# Tuning a minibinder against a cupin domain

The target is a cupin type-2 domain-containing protein from Pseudomonadota: MAVRSFAVQPNSTESYWQPVPANGFVEVHVSKHRTQTHTPFESGVQEVSVDGFVREHAHSDHEELILVYSGTGAAVIEGEEFPMKPGTTLYLSPREKHKFVNQGTEPLRFFWVLMPGGLSDFFKAIGKPRTGGEPAPAPFPRPDDVGQIEADTVFAKLD

The starting design is a 94-residue minibinder: RRRRSLFDAIERRMSPEDRAAFREFFGPGLRAEQERALRRVLEKGRRSKDGSLTLLDLSDEEAEVLVVIPRVGYRRRPGESLSEFIRRLRDRFQ

This is the structural model for those sequences.
Amino acid sequence: MAVRSFAVQPNSTESYWQPVPANGFVEVHVSKHRTQTHTPFESGVQEVSVDGFVREHAHSDHEELILVYSGTGAAVIEGEEFPMKPGTTLYLSPREKHKFVNQGTEPLRFFWVLMPGGLSDFFKAIGKPRTGGEPAPAPFPRPDDVGQIEADTVFAKLD
Amino acid sequence: RRRRSLFDAIERRMSPEDRAAFREFFGPGLRAEQERALRRVLEKGRRSKDGSLTLLDLSDEEAEVLVVIPRVGYRRRPGESLSEFIRRLRDRFQ
Repeated sequence: MAVRSFAVQPNSTESYWQPVPANGFVEVHVSKHRTQTHTPFESGVQEVSVDGFVREHAHSDHEELILVYSGTGAAVIEGEEFPMKPGTTLYLSPREKHKFVNQGTEPLRFFWVLMPGGLSDFFKAIGKPRTGGEPAPAPFPRPDDVGQIEADTVFAKLD
Repeated sequence: RRRRSLFDAIERRMSPEDRAAFREFFGPGLRAEQERALRRVLEKGRRSKDGSLTLLDLSDEEAEVLVVIPRVGYRRRPGESLSEFIRRLRDRFQ
């Protein structure tokens, strides 16, 4: 049976500061480790700092939806550029390469859904635990074994 | 050899605090790849026309190096284009 409905407020669930180059943080609002959703997925939000970017990547067996709700930037999807602005929705098919670049003067913020889930494991492994309201930590690098972490979670190898 | 490293030249011009932060990203065992990426960024800045260079013109490795540098005290100024910033870095650390 599906779990009963619930709401998640900002700063109320697991959250992780992200390493360079995205910086900023993620929150995991619906986690496969806390909720047995009827159709498997995870969802949450991400904030990408000014002058930050999410590196080019693809998900091996997962679809992703992105809805931009704040800030401005650009997505590059299989070499084609699309604006990211409040209201922009991106559908990202399995194995299609994409990157997101903050091009504004404010943080780029978007809602993400990954179907099926697994992003929470990645964000935990590369990030640092965050409690809402605390100041950002000093910038920190991605783990030395990030390639293995990617392989163990939801990422496809890129050529 | 190491005396000619671009990263060594950059570190020598830093405060002790900035040097510690820089070494966290580019310390012992740093990949020659990261230094080569910085050199490509500096060259692209040299070639850029009219501030047209953006982060979308850089590889992830090249852009990542630029994201780290502002966090160790060499920030892009208000209104400064990416091209202008990269040229300023080159002039400072050549």

The site on the target combines strand residues, including E81, K99 and V101, with loops bearing V20 to N23, S49 to E56 and P139 to R142. Every structure and binding effect here is computed, and none is measured. Each candidate carries one mutation in the binder and is compared with the running best, initially the starting design.

## 1. D60G

The binder's D60, in helix 4, rests against the target's F53 and R55, hydrogen-bonds to the E56 backbone and forms a salt bridge with K99. Does D60G weaken or strengthen binding?

It weakens predicted binding, and the candidate cannot be placed reliably on the target. Glycine gives up the negative charge and can loosen a helix, so either may be responsible.

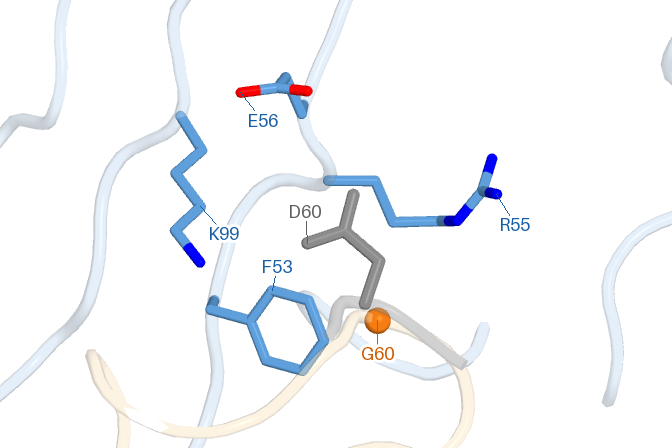
D60G is shown with the old side chain in gray, the new residue in orange and the target's F53, R55, E56 and K99 in blue. Throughout, dashed lines are the polar contacts of just the one model drawn; the text counts only contacts that most of the models share.

## 2. L58R

The binder's loop residue L58 only grazes the target's K99. Is L58R predicted to strengthen or weaken binding?

It is predicted to weaken it, with no trustworthy bound arrangement. Repulsion between arginine and K99 is plausible but remains a guess.

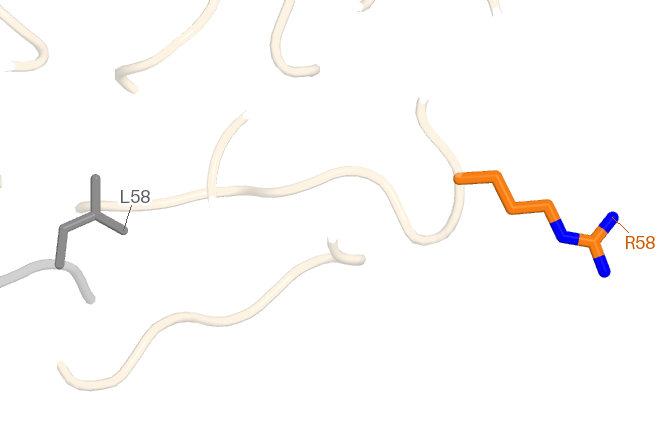
The L58R candidate is laid onto the earlier design's pose, with no target residue near enough to draw.

## 3. P70L

P70 sits in the binder's helix 4 without lasting target contact. Does P70L weaken the interaction?

No, the modelled interaction tightens greatly, and this candidate becomes the running best. L70 lies against the target's D51. The binder's R71 gains hydrogen bonds to N23 and the V50 backbone, and its V72 meets P139, although its V68 leaves V20. Proline lacks the backbone hydrogen that a helix uses for bonding, so replacing it probably lets this stretch settle against the target.

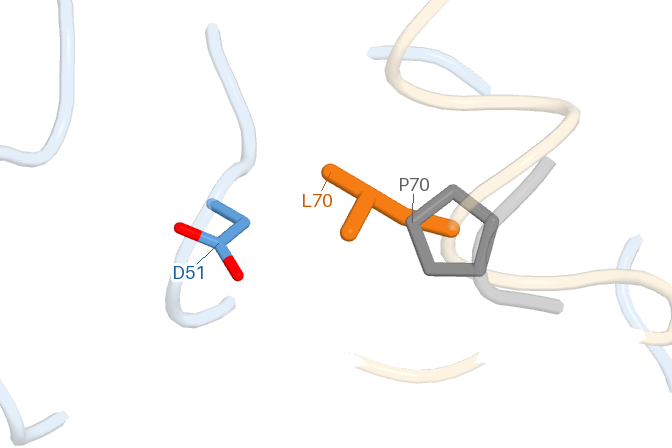
P70L is shown beside the target's D51.

## 4. F25Q

In helix 2, the binder's F25 nestles against the target's V20, P139, F140 and P141. Does F25Q weaken or strengthen binding?

It weakens predicted binding sharply. Q25 merely brushes K128 and P139 to P141, the binder's F26 moves onto P139 to P141, and R71 loses its hydrogen bond to N23. A polar amide seems a poor substitute for an aromatic ring on this hydrophobic patch.

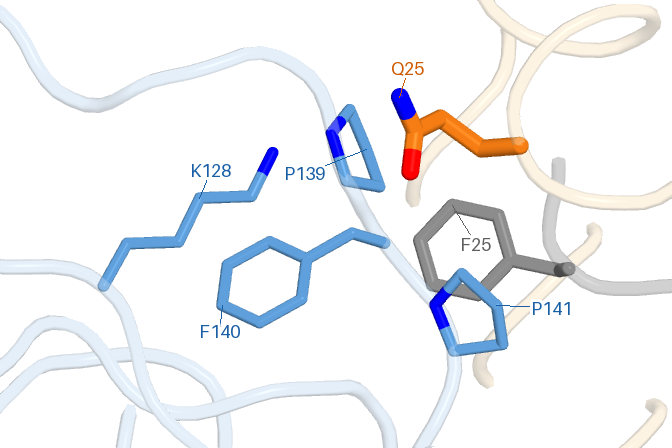
F25Q is shown with the old binder laid onto the new pose, near the target's K128, P139, F140 and P141.

## 5. Q34G

Q34, in the binder's helix 3, has no persistent contact with the target. Is Q34G predicted to strengthen or weaken binding?

It is predicted to strengthen it, so Q34G joins P70L in the running best. G34 makes no lasting contact either, leaving the gain unexplained by the interface.

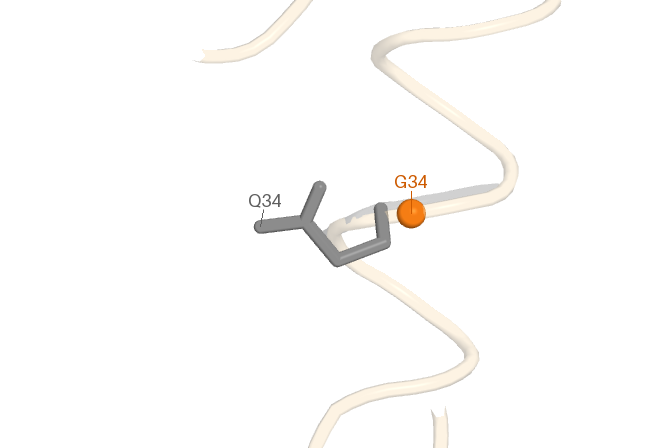
Q34G is shown with no target residue within drawing range.

## 6. F25Q with G34 present

In the new running best, the binder's F25 still covers the target's V20 and P139 to P141. Does F25Q weaken the interaction in this setting?

Yes, the computed interaction weakens, though the drop is smaller than before. Q25 rests against V20 and P141 but gives up P139 and F140, again suggesting that glutamine cannot cover the patch as phenylalanine does.

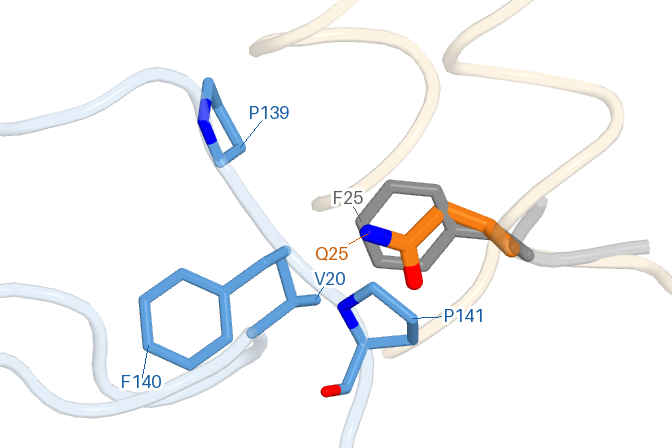
F25Q is shown among the target's V20, P139, F140 and P141.

## 7. E24Q

Next door in helix 2, the binder's E24 just skims the target's P141. Does E24Q weaken or strengthen binding?

Neither; predicted binding holds steady, and the running best keeps E24. Q24 only brushes P139 and P141, so the charge at this edge appears dispensable.

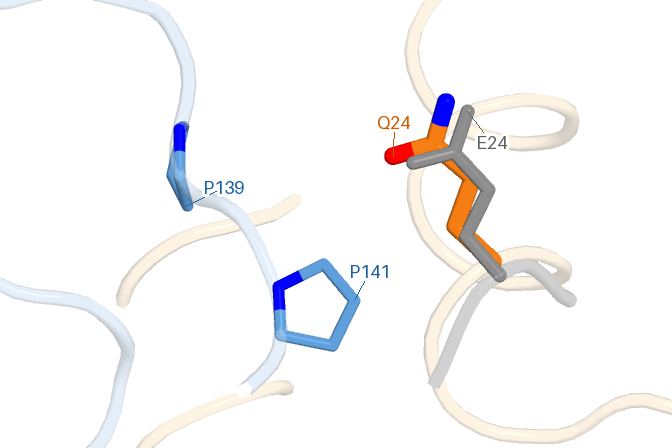
E24Q is shown near the target's P139 and P141.

## 8. R76L

The binder's loop residue R76 forms a salt bridge with the target's D51. Is R76L predicted to strengthen or weaken binding?

It is predicted to weaken it. L76 scarcely reaches D51, and the binder's L70 loses its contact there too. The likely cost is the missing charge pair.

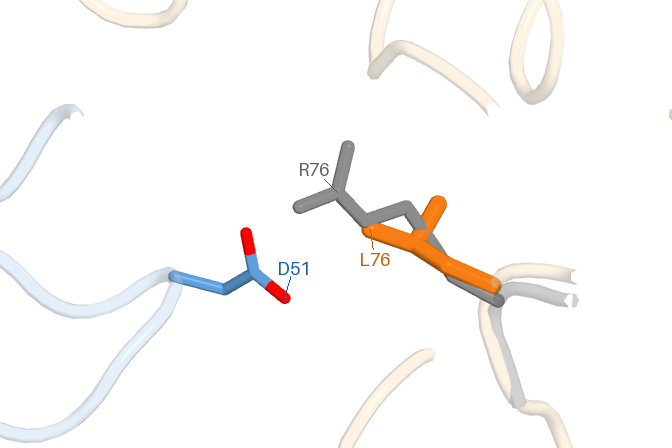
R76L is shown beside the target's D51.

## 9. R76W

Tryptophan offers a large aromatic surface in place of the arginine that pairs with the target's D51. Does R76W weaken the interaction?

Yes, the predicted interaction weakens greatly. W76 does lie against D51, but it is uncharged, like leucine. Contact alone apparently cannot replace the salt bridge, and the ring's bulk may add to the penalty.

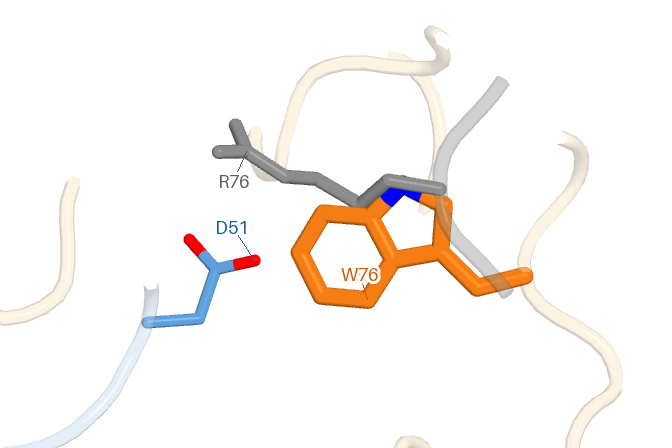
R76W is shown with the target's D51.

## 10. R1S

R1, at the binder's N-terminus, makes no sustained target contact. Does R1S weaken or strengthen binding?

Neither; modelled binding is about the same, and R1 stays. S1 also remains off the interface, which probably explains the indifference.

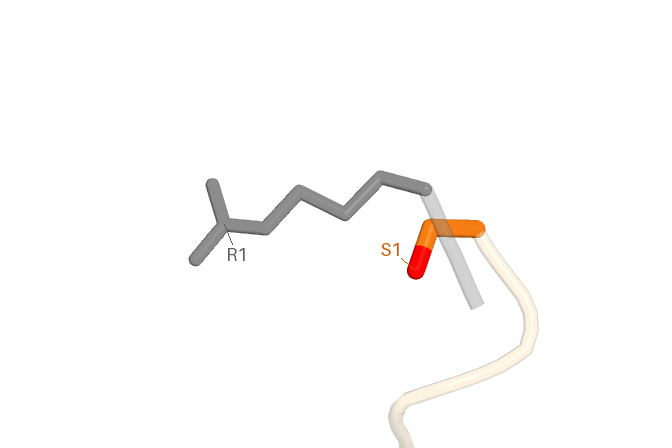
R1S is shown with no target residue close enough to appear.

## 11. D60E

The binder's D60 engages the target's F53, R55, E56 and K99, and glutamate extends its acidic side chain by a carbon. Is D60E predicted to strengthen or weaken binding?

Neither; predicted binding stays about level, and D60 is retained. E60 touches R55 and E56 and keeps the backbone hydrogen bond, but loses F53 and the K99 salt bridge. The binder's L56 also leaves A74. That particular salt bridge thus seems optional, at least while the negative charge remains.

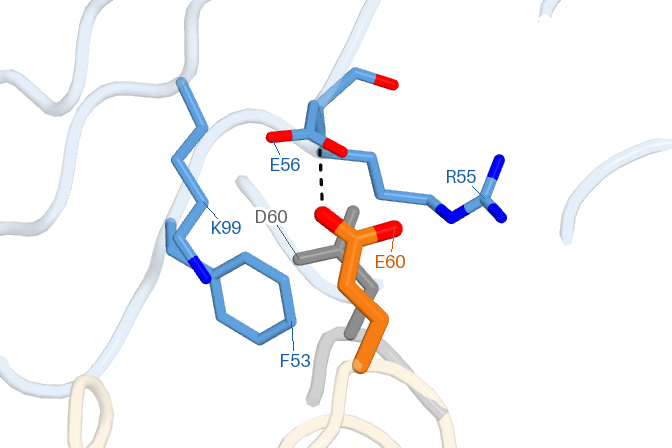
D60E is shown among the target's F53, R55, E56 and K99.

## 12. D60N

Asparagine matches the size of the binder's D60, which bridges to the target's K99, but is neutral. Does D60N weaken the interaction?

Yes, the computed interaction weakens. N60 makes the same contacts as E60 did. Elsewhere, the binder's L55 leaves D51, while its L56 and L58 backbones gain hydrogen bonds to K99 and its E61 pairs with R55. Since glutamate is tolerated while asparagine and glycine fare worse, negative charge near the target's R55 and K99 is probably what counts.

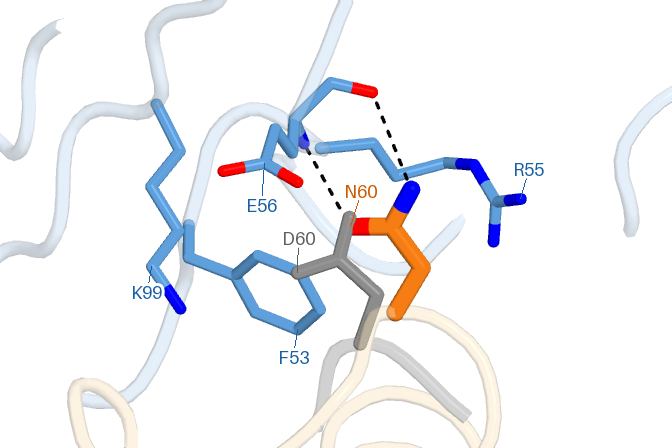
D60N is shown with the target's F53, R55, E56 and K99.

## 13. L56A

The binder's loop residue L56 leans on the target's strands at A74, E81 and V101. Does L56A weaken or strengthen binding?

Neither; predicted binding hardly moves, and L56 stays. A56 keeps only V101. The binder's T54 and L58 backbone gain hydrogen bonds to Q103 and K99 respectively, while its D57 approaches the like-charged E81. These loop adjustments may offset the lost packing.

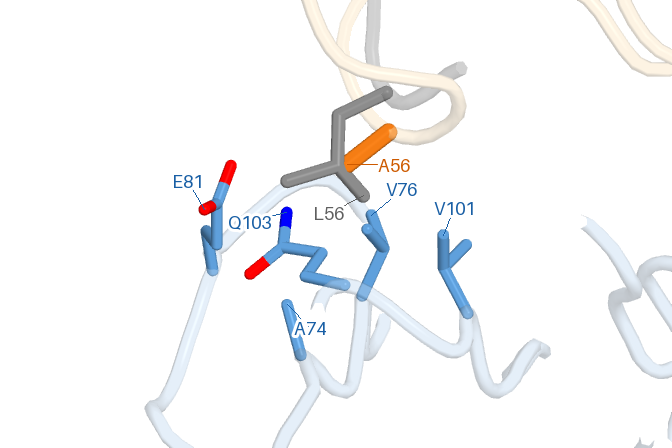
L56A is shown near the target's A74, V76, E81, V101 and Q103.

## 14. L58F

The binder's L58 has only glancing contact with the target's K99. Is L58F predicted to strengthen or weaken binding?

Neither; predicted binding is essentially unchanged, and L58 remains. F58 likewise just grazes K99, while the binder's L56 loses A74 and its R71 loses the V50 hydrogen bond. Bulk seems acceptable here, which points to charge as arginine's problem.

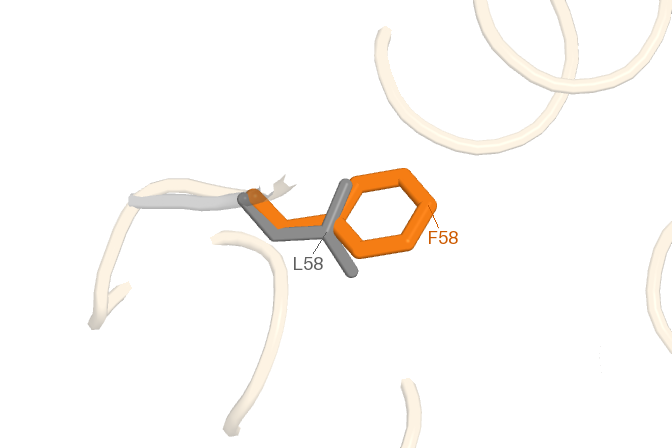
L58F is shown with no target residue near enough to include.

## 15. F25W

Tryptophan enlarges the binder's aromatic ring on the target's V20, P139, F140 and P141. Does F25W weaken the interaction?

Yes, the modelled interaction weakens severely. W25 touches the same residues, so the contacts do not explain the loss. Taken with glutamine, this suggests that the position needs phenylalanine's shape as well as its hydrophobicity.

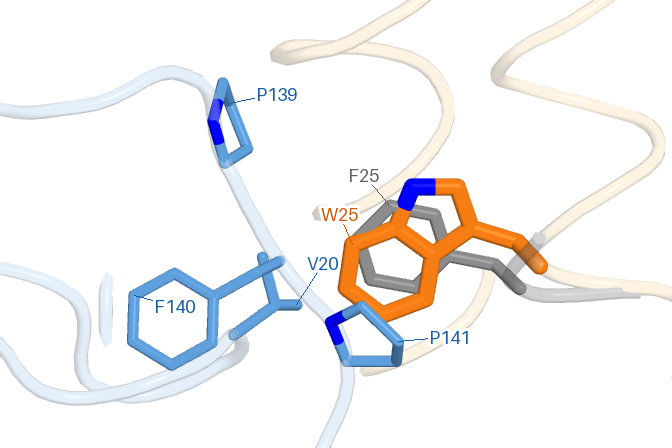
F25W is shown against the target's V20, P139, F140 and P141.

## 16. L70Y

In helix 4, the binder's L70 rests on the target's D51. Does L70Y weaken or strengthen binding?

It weakens predicted binding, even though Y70 keeps that contact and adds a hydrogen bond to the D51 backbone. The contacts give no clear cause; perhaps the ring fits less comfortably than leucine.

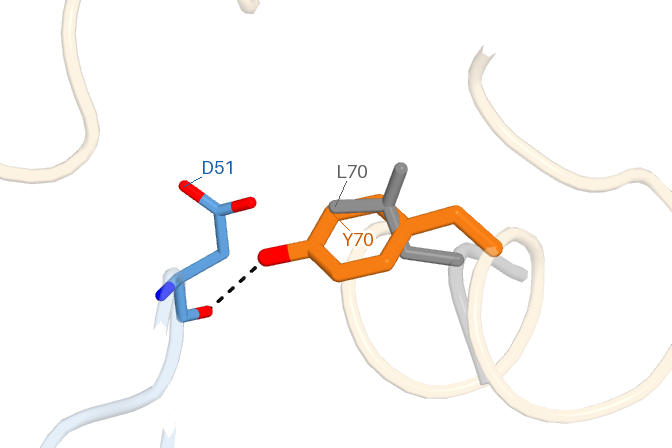
L70Y is shown beside the target's D51.

## What this target wants

The best design overall carries P70L and Q34G, and is predicted to bind far better than the start, with a confidently modelled interface: RRRRSLFDAIERRMSPEDRAAFREFFGPGLRAEGERALRRVLEKGRRSKDGSLTLLDLSDEEAEVLVVILRVGYRRRPGESLSEFIRRLRDRFQ

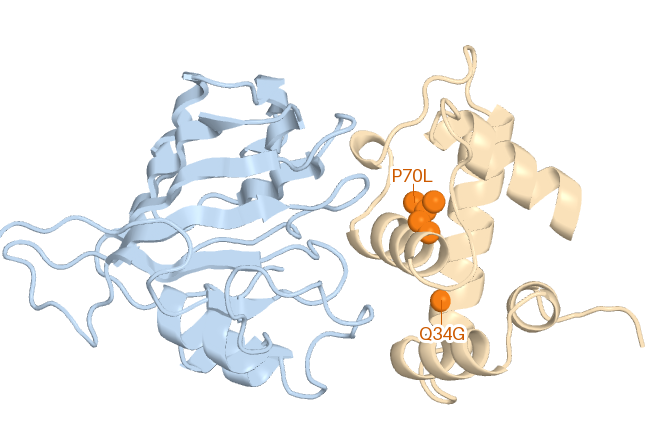
The final complex shows the target in pale blue, the binder in pale orange and the changed side chains as orange spheres.

The predictions favor phenylalanine at binder position 25 for the target's V20 and P139 to P141 patch, an acidic residue at 60 near R55 and K99, and leucine at 70 with arginine at 76 beside D51. They also favor glycine at 34, for no evident reason.

The binder's L55, A63, E64, V67 and R71 help carry the modelled interface too, with E64 pairing with the target's R55 and R142, but none of them is varied here. Positions 1, 24 and 56 tolerate the substitutions tried, and 58 accepts phenylalanine.

The predictions argue against glutamine or tryptophan at 25, arginine at 58, proline or tyrosine at 70, and losing the charge at 60 or 76.